The starting design is a 117-residue nanobody that sits against a DUF2147 domain-containing protein from Rhodosalinus halophilus, using its framework as well as all three CDRs. Every structure and binding effect described here is a computational prediction, not a measurement.

Target: MTSPSPLSSFAAMGLIAAQAVPAGAEPVLGTWRTGPDSKDQYAHVVVERCAQDICGTIARAFDAQGREIHTPNVGERVFWGLEPAGGNRYEGRAYVPAHDRTYDGELVLEGDRLTVRGCLGPVCRSQKWRRVR

Starting nanobody: QVQLAESGGGLVQPGGSLRLSCSASGGTVPFKSMGWYRQAPGKQRELVASISSGVRVITNYADSVKGRFTISRDNVEKRVYLEMNNLKPEDTAVYYCNALTRDDEYWGQGTQVTVSS

Folding the sequences together gives this model.
């Protein structure tokens, strides 16, 4: 006749795949809209990891009416060597295509706003960028 | 003097395909970017697709053509191509090749694309 089985101890816990929490999420990463240039044109800069640090590249450009335009600046790397510098700050190198010049750069992140600063000696200039989702 | 010449335009039925080509002649300065604009009658000229030659090759497409059009580039031969698939009547326009150096901008004379049953 049937014997009772002693196998009644299985925990019936369903395997719930743990959602991996992204370790070391880097809040500066993403797409940023620049402030306007002298022609009221602006760009989208993609900030992403590159090797051991963080880089930014112009991905799209727009005229004052928000129409996408063809410019020689798309594809240009405007930031590289970016590293966290304590708190919400990043430091690295910045290239400004309109000046054809590289500066020491600083980024200060505040939520969906990014203050982008370049310095030549004691004189600094800055621009505010907004996150594009 | 740099000159751009487009080819590959024509009449095609909806759902058909065309491949536009643009070749550059003259000049010795490398182009930083090449692309295609189009202009339909009564509409503003719009950027269709572009491809850069910078540190990262970046392609951009108008939303209306994404997934149907593909831009590609032969930097050695100074050519740019636009593969157009699943063509729609709304794609009917004159297509212009556009090429940029750091300081200068060049345009072709245009090629007509007509999508009609």

Numbering runs sequentially along each chain rather than by an antibody scheme. The nanobody gathers around a target loop, where H70 is surrounded by binder residues S33, Y37, L47, S50, N98 and L100. Further along that loop, binder K32 and L100 lie against P72, and binder I58 covers V74 and G75. Around the edge, binder K32, R56 and R102 form salt bridges with target E76, E48 and D100, respectively. Each mutant is built on and compared with the best design so far, the baseline.

The predicted consequence of S33Q is greatly weakened binding. Serine 33, in CDR1, both touches and hydrogen-bonds to target H70, whereas the glutamine mutant has no reliable binding pose. Glutamine can make hydrogen bonds too, so the likely problem is fitting its longer side chain beside the histidine.

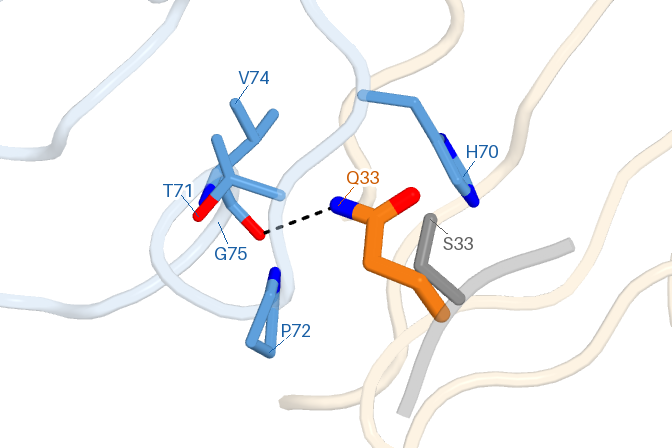
S33Q beside target H70, T71 and P72, with the old side chain in gray, the new one in orange and target residues in blue. Throughout, dashed lines are the polar contacts of just the one model drawn; the text goes by what most predictions agree on, which may be fewer bonds.

The K32R mutant's predicted affinity decreases. Arginine keeps both of this CDR1 lysine's partners, target P72 and E76. Elsewhere, binder S52 settles against target V74, binder N98 stops packing against H70, and binder K66 approaches the like-charged target R60. That repulsion may contribute, but the contacts at position 32 do not explain the loss.

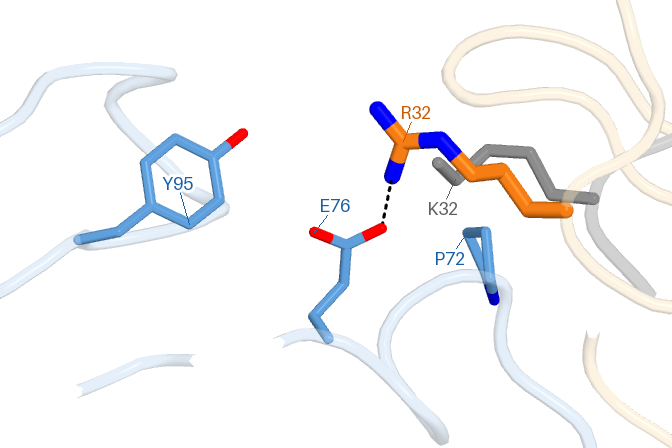
K32R with target P72, E76 and Y95.

Under T101S, the interface is expected to become weaker. Either residue at this CDR3 position only grazes target P72, and binder N98 again loses its packing against H70. Threonine's branched side chain may help shape the loop, though the contacts give no clear cause.

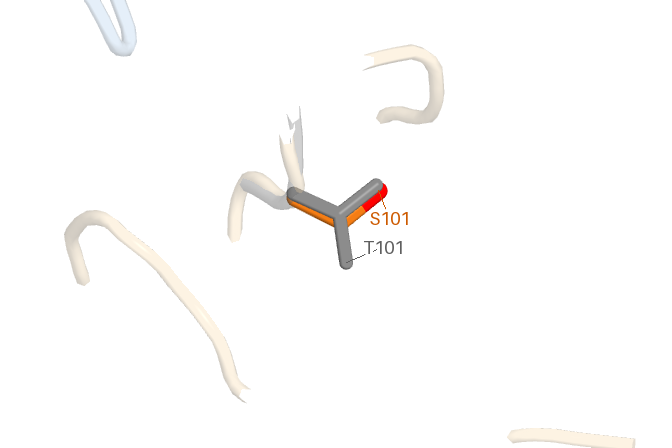
T101S, with no target residue near enough to draw.

The computed call for T28F/S52N/D104G is a large loss of binding. In the baseline, T28 in CDR1 and D104 in CDR3 make no lasting target contact, while S52 in CDR2 brushes target V74 and G75. The mutant cannot be placed with confidence, and those sparse contacts do not reveal which mutation is responsible.

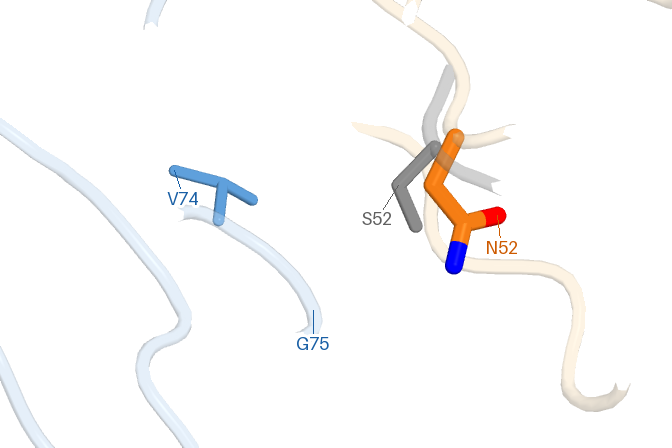
S52N near target V74 and G75, with the mutant laid onto the baseline pose.

S33G/N98K is predicted to weaken binding sharply, leaving no dependable pose. Both original side chains, one from CDR1 and one from CDR3, hydrogen-bond to target H70. Glycine removes the hydroxyl, and lysine replaces a compact amide with a long, charged chain. Either could plausibly disrupt the histidine's surroundings.

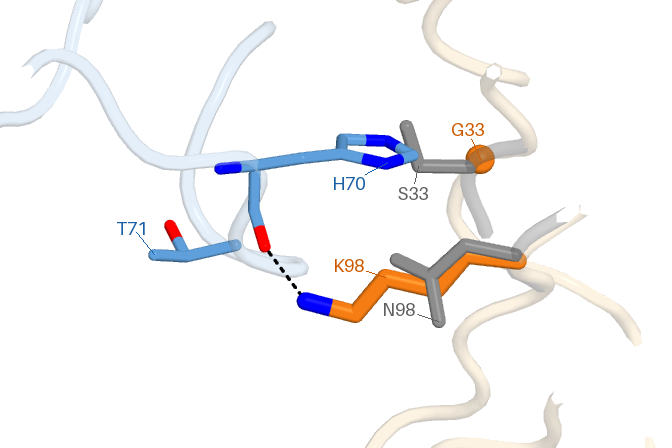
S33G and N98K with target H70 and T71.

The P30D/L100Y mutant's predicted affinity increases, and it becomes the baseline. In CDR3, tyrosine preserves leucine's packing against target H70, T71 and P72 and adds a hydrogen bond to the H70 backbone. That bond is an attractive explanation, but P30D, which stays clear of the target, could act through the shape of CDR1. Binder N98 loses its packing on H70 here too, so that loss alone need not make a design worse.

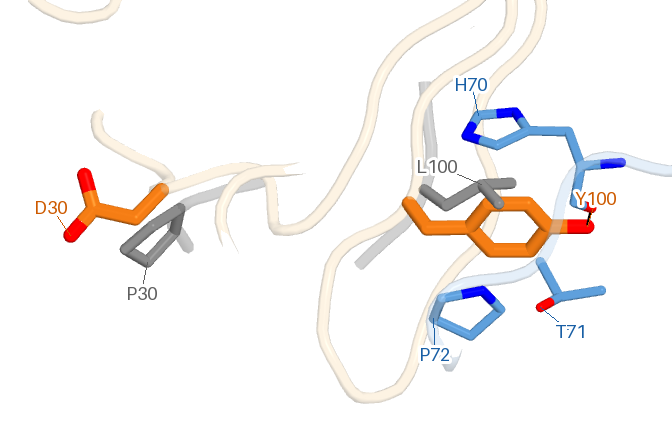
L100Y and P30D with target H70, T71 and P72.

With N98R/Y100S/R102N, the modelled interface becomes far weaker, and no convincing pose remains. Three CDR3 interactions are at stake together: the N98 hydrogen bond to target H70, the tyrosine's cover over the target loop, and the R102 salt bridge to target D100. Serine offers little packing surface and asparagine has no charge, but their effects cannot be separated from that of the bulky new arginine.

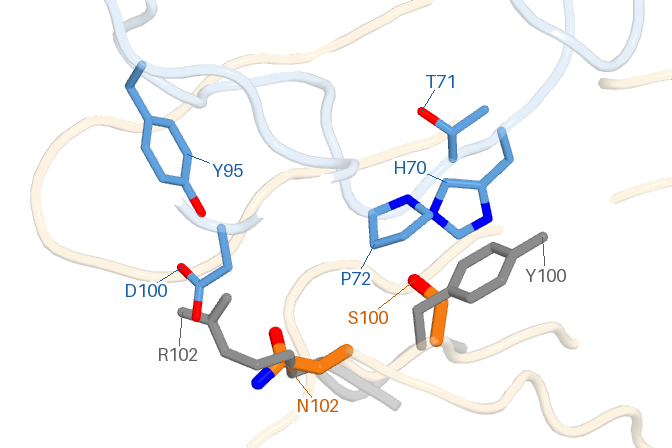
Y100S and R102N with target H70, P72, Y95 and D100, the mutant laid onto the baseline pose.

For G54T/Y100Q, the prediction is a large loss of binding, with no reliable placement. Glycine 54 in CDR2 has no steady partner, whereas binder Y100 lies across target H70, T71 and P72. Trading that ring for a flexible amide probably costs packing, although threonine could also disturb CDR2.

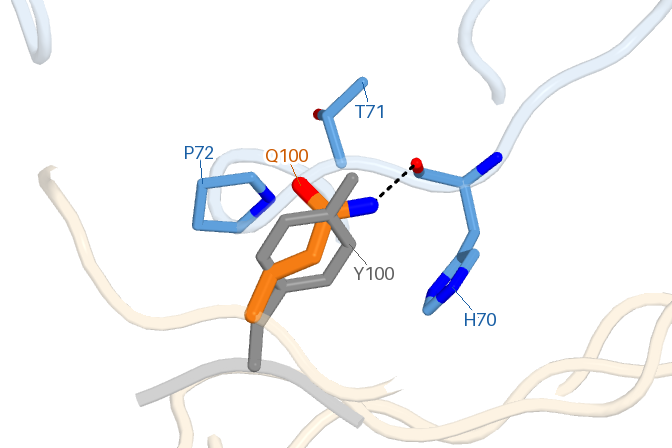
Y100Q with target H70, T71 and P72.

The expected consequence of S50Y/Y100H is much weaker binding. Both original residues touch target H70, and the mutant finds no confident fit. Tyrosine may be too large for the serine's place in CDR2, while histidine offers a smaller, more polar ring at position 100. Either or both could be responsible.

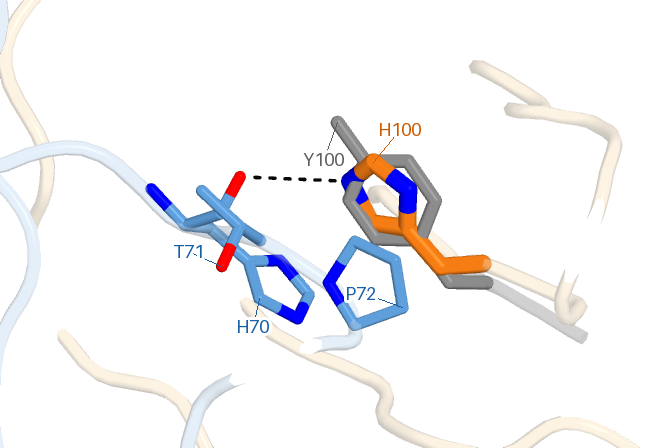
Y100H with target H70, T71 and P72.

The G54L/R56S mutant's computed affinity falls. In CDR2, leucine gains contact with target G75 and E76, but serine gives up arginine's salt bridge to target E48 and merely skims G75. One reasonable reading is that the new packing does not repay the lost charge pair.

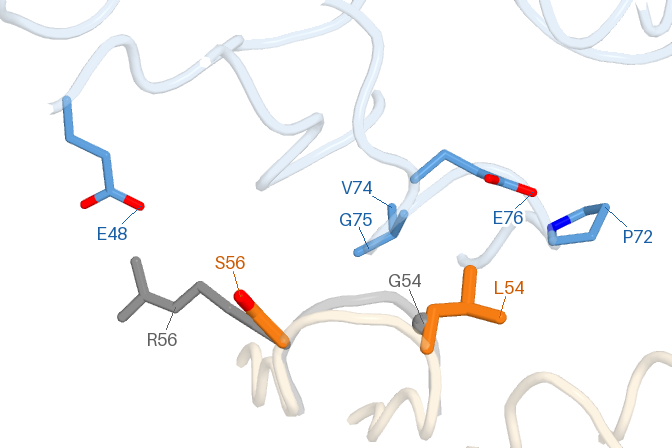
G54L and R56S with target E48, G75 and E76.

Under M34Q, the interface is predicted to weaken. Methionine and glutamine both make only glancing contact with target H70, so the contacts do not explain it. This CDR1 position usually points into a nanobody's core, where a polar side chain could subtly alter the loop's support.

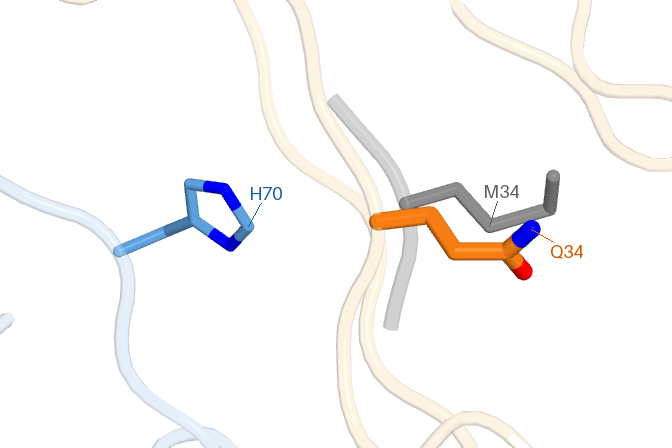
M34Q with target H70.

The computed call for G35L/G54S/V55I is a large loss, with no trustworthy pose. The two CDR2 positions have no persistent target contact in the baseline, but G35 in CDR1 lies just within reach of target H70. Leucine might crowd the histidine there, though this mutant does not isolate that effect.

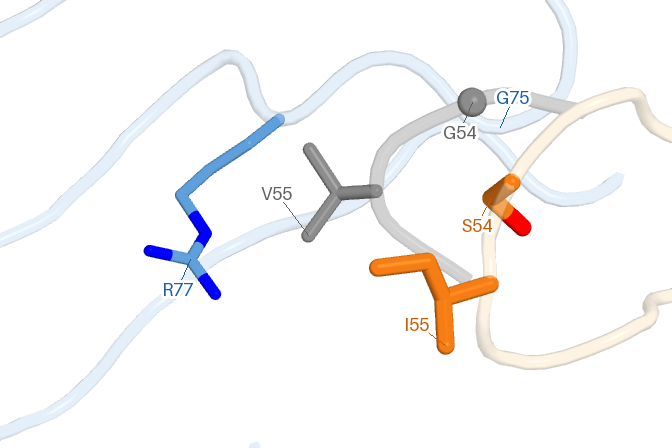
G54S and V55I near target G75 and R77, with the mutant laid onto the baseline pose.

G54S alone is predicted to strengthen binding, and it joins P30D/L100Y in the baseline. Neither glycine nor serine holds a steady target contact here, so any explanation is indirect, perhaps a less flexible CDR2. The result also points toward G35L or V55I as the source of the preceding loss.

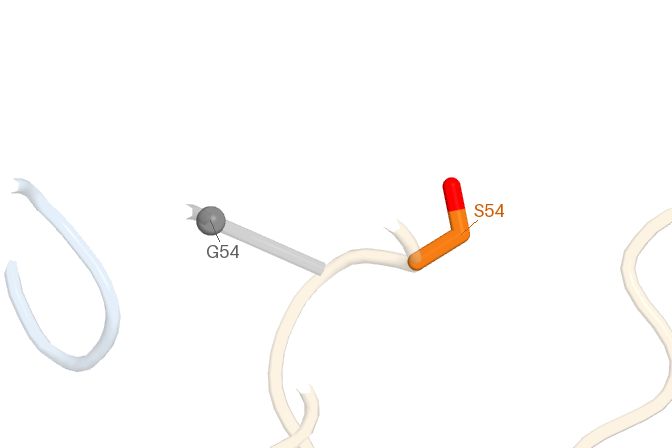
G54S, with the old binder laid onto the new pose and no target residue near enough to draw.

The R56K mutant's predicted affinity is about maintained, and the baseline keeps arginine. Lysine preserves the salt bridge to target E48, while shedding both a contact with target T57 and an approach to the like-charged R77. Taken with the serine mutant, this suggests that positive charge matters more here than the particular side chain.

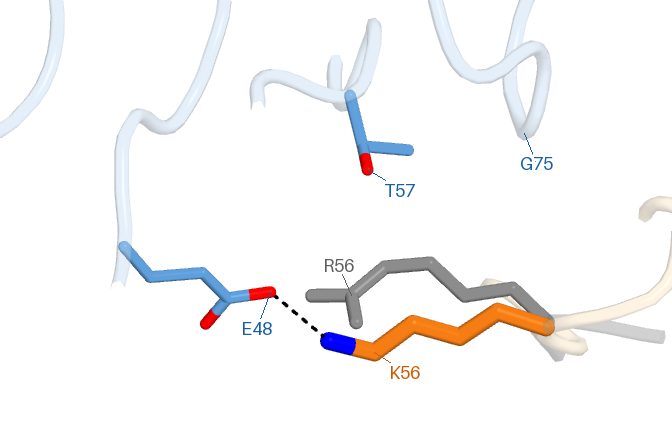
R56K with target E48, T57 and G75.

With K32L/G35S/T101Y, the modelled interface becomes much weaker. Leucine loses lysine's contacts with target P72 and E76, and tyrosine loses threonine's light touch on P72. Serine 35 does meet target H70, but binder Y37 no longer packs there, and hydrogen bonds disappear between binder S33 and the T71 backbone and between the binder's M34 backbone and H70. The whole target loop seems less well seated, with no single mutation clearly to blame.

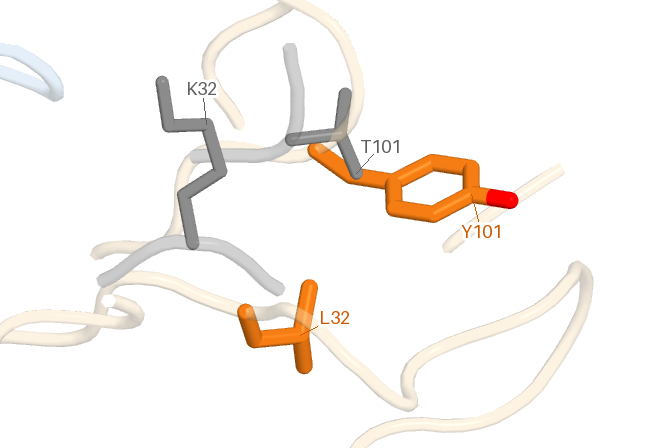
K32L and T101Y, with the old binder laid onto the new pose and no target residue near enough to draw.

For M34Q/Y100L/E105D, the prediction is a gain in binding, and all three mutations enter the baseline. The restored leucine still covers target H70, T71 and P72, while position 105 in CDR3 has no steady contact before or after. Yet hydrogen bonds to H70 are lost from binder positions 34, 37 and 100, as is the one from S33 to the T71 backbone. The contacts do not account for the gain, and since M34Q alone is unfavorable on an earlier baseline, context or its companions presumably matter.

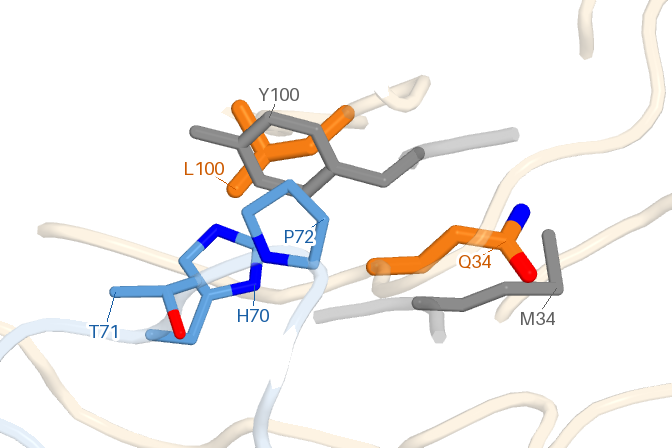
Y100L and M34Q with target H70, T71 and P72.

The predicted consequence of S33N/S52N is severely weakened binding, without a credible pose. Serine 33 hydrogen-bonds to target H70, and serine 52 sits at the edge of target V74. Even the modest extra bulk of asparagine may be too much so close to the loop, though the two effects cannot be separated.

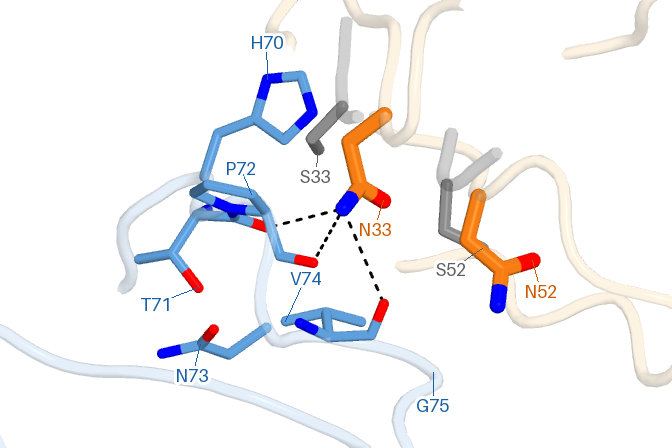
S33N and S52N with the target loop from H70 to G75.

The S33Y/I58R/T101V mutant's predicted affinity drops steeply, and its placement is uncertain. Tyrosine replaces the small partner of target H70, arginine puts a charge where binder I58 covers target V74 and G75, and valine removes a hydroxyl from a residue that grazes P72. The first two look the more disruptive, but that is an inference from chemistry.

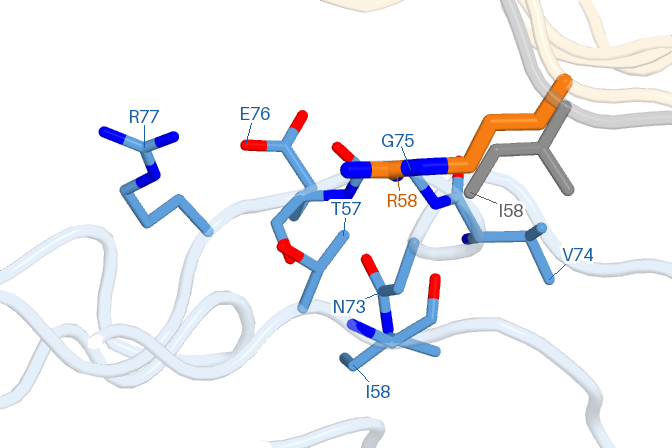
Binder I58R near target T57, V74, G75 and R77, with the mutant laid onto the baseline pose.

The best design overall is P30D/M34Q/G54S/E105D, with position 100 back at leucine. It is predicted to bind far better than the starting nanobody, and its interface is modelled with confidence. Of the four changed residues, only S54 now packs against the target, at G75, so much of the improvement may be indirect.

Final nanobody: QVQLAESGGGLVQPGGSLRLSCSASGGTVDFKSQGWYRQAPGKQRELVASISSSVRVITNYADSVKGRFTISRDNVEKRVYLEMNNLKPEDTAVYYCNALTRDDDYWGQGTQVTVSS

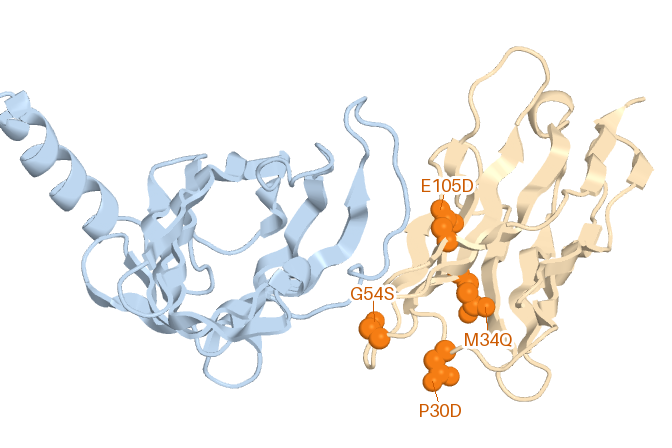
The final complex, with the target in pale blue, the binder in pale orange and side chains that differ from the start as orange spheres.

What the predictions favor against this target is a close fit around H70 and its loop. On the binder, that means compact hydrogen-bonding side chains at S33 and N98, small residues at 35 and 50, and packing from Y37 and L47. Position 100 suits leucine or tyrosine, lying across target H70 to P72, while hydrophobic binder I58 covers target V74 and G75.

Around that center, the predictions favor binder lysine at 32, serine at 54, threonine at 101 and a positive charge at 56 facing target E48. Framework Q44 and N60, never varied, add hydrogen bonds to target R67 and the A59 backbone. The clearest thing to avoid is replacing S33, especially with something larger. Extra bulk or charge around H70, smaller polar residues in place of binder Y100, and removal of the charge at 32 or 56 also accompany predicted losses, although that evidence comes from combined mutations.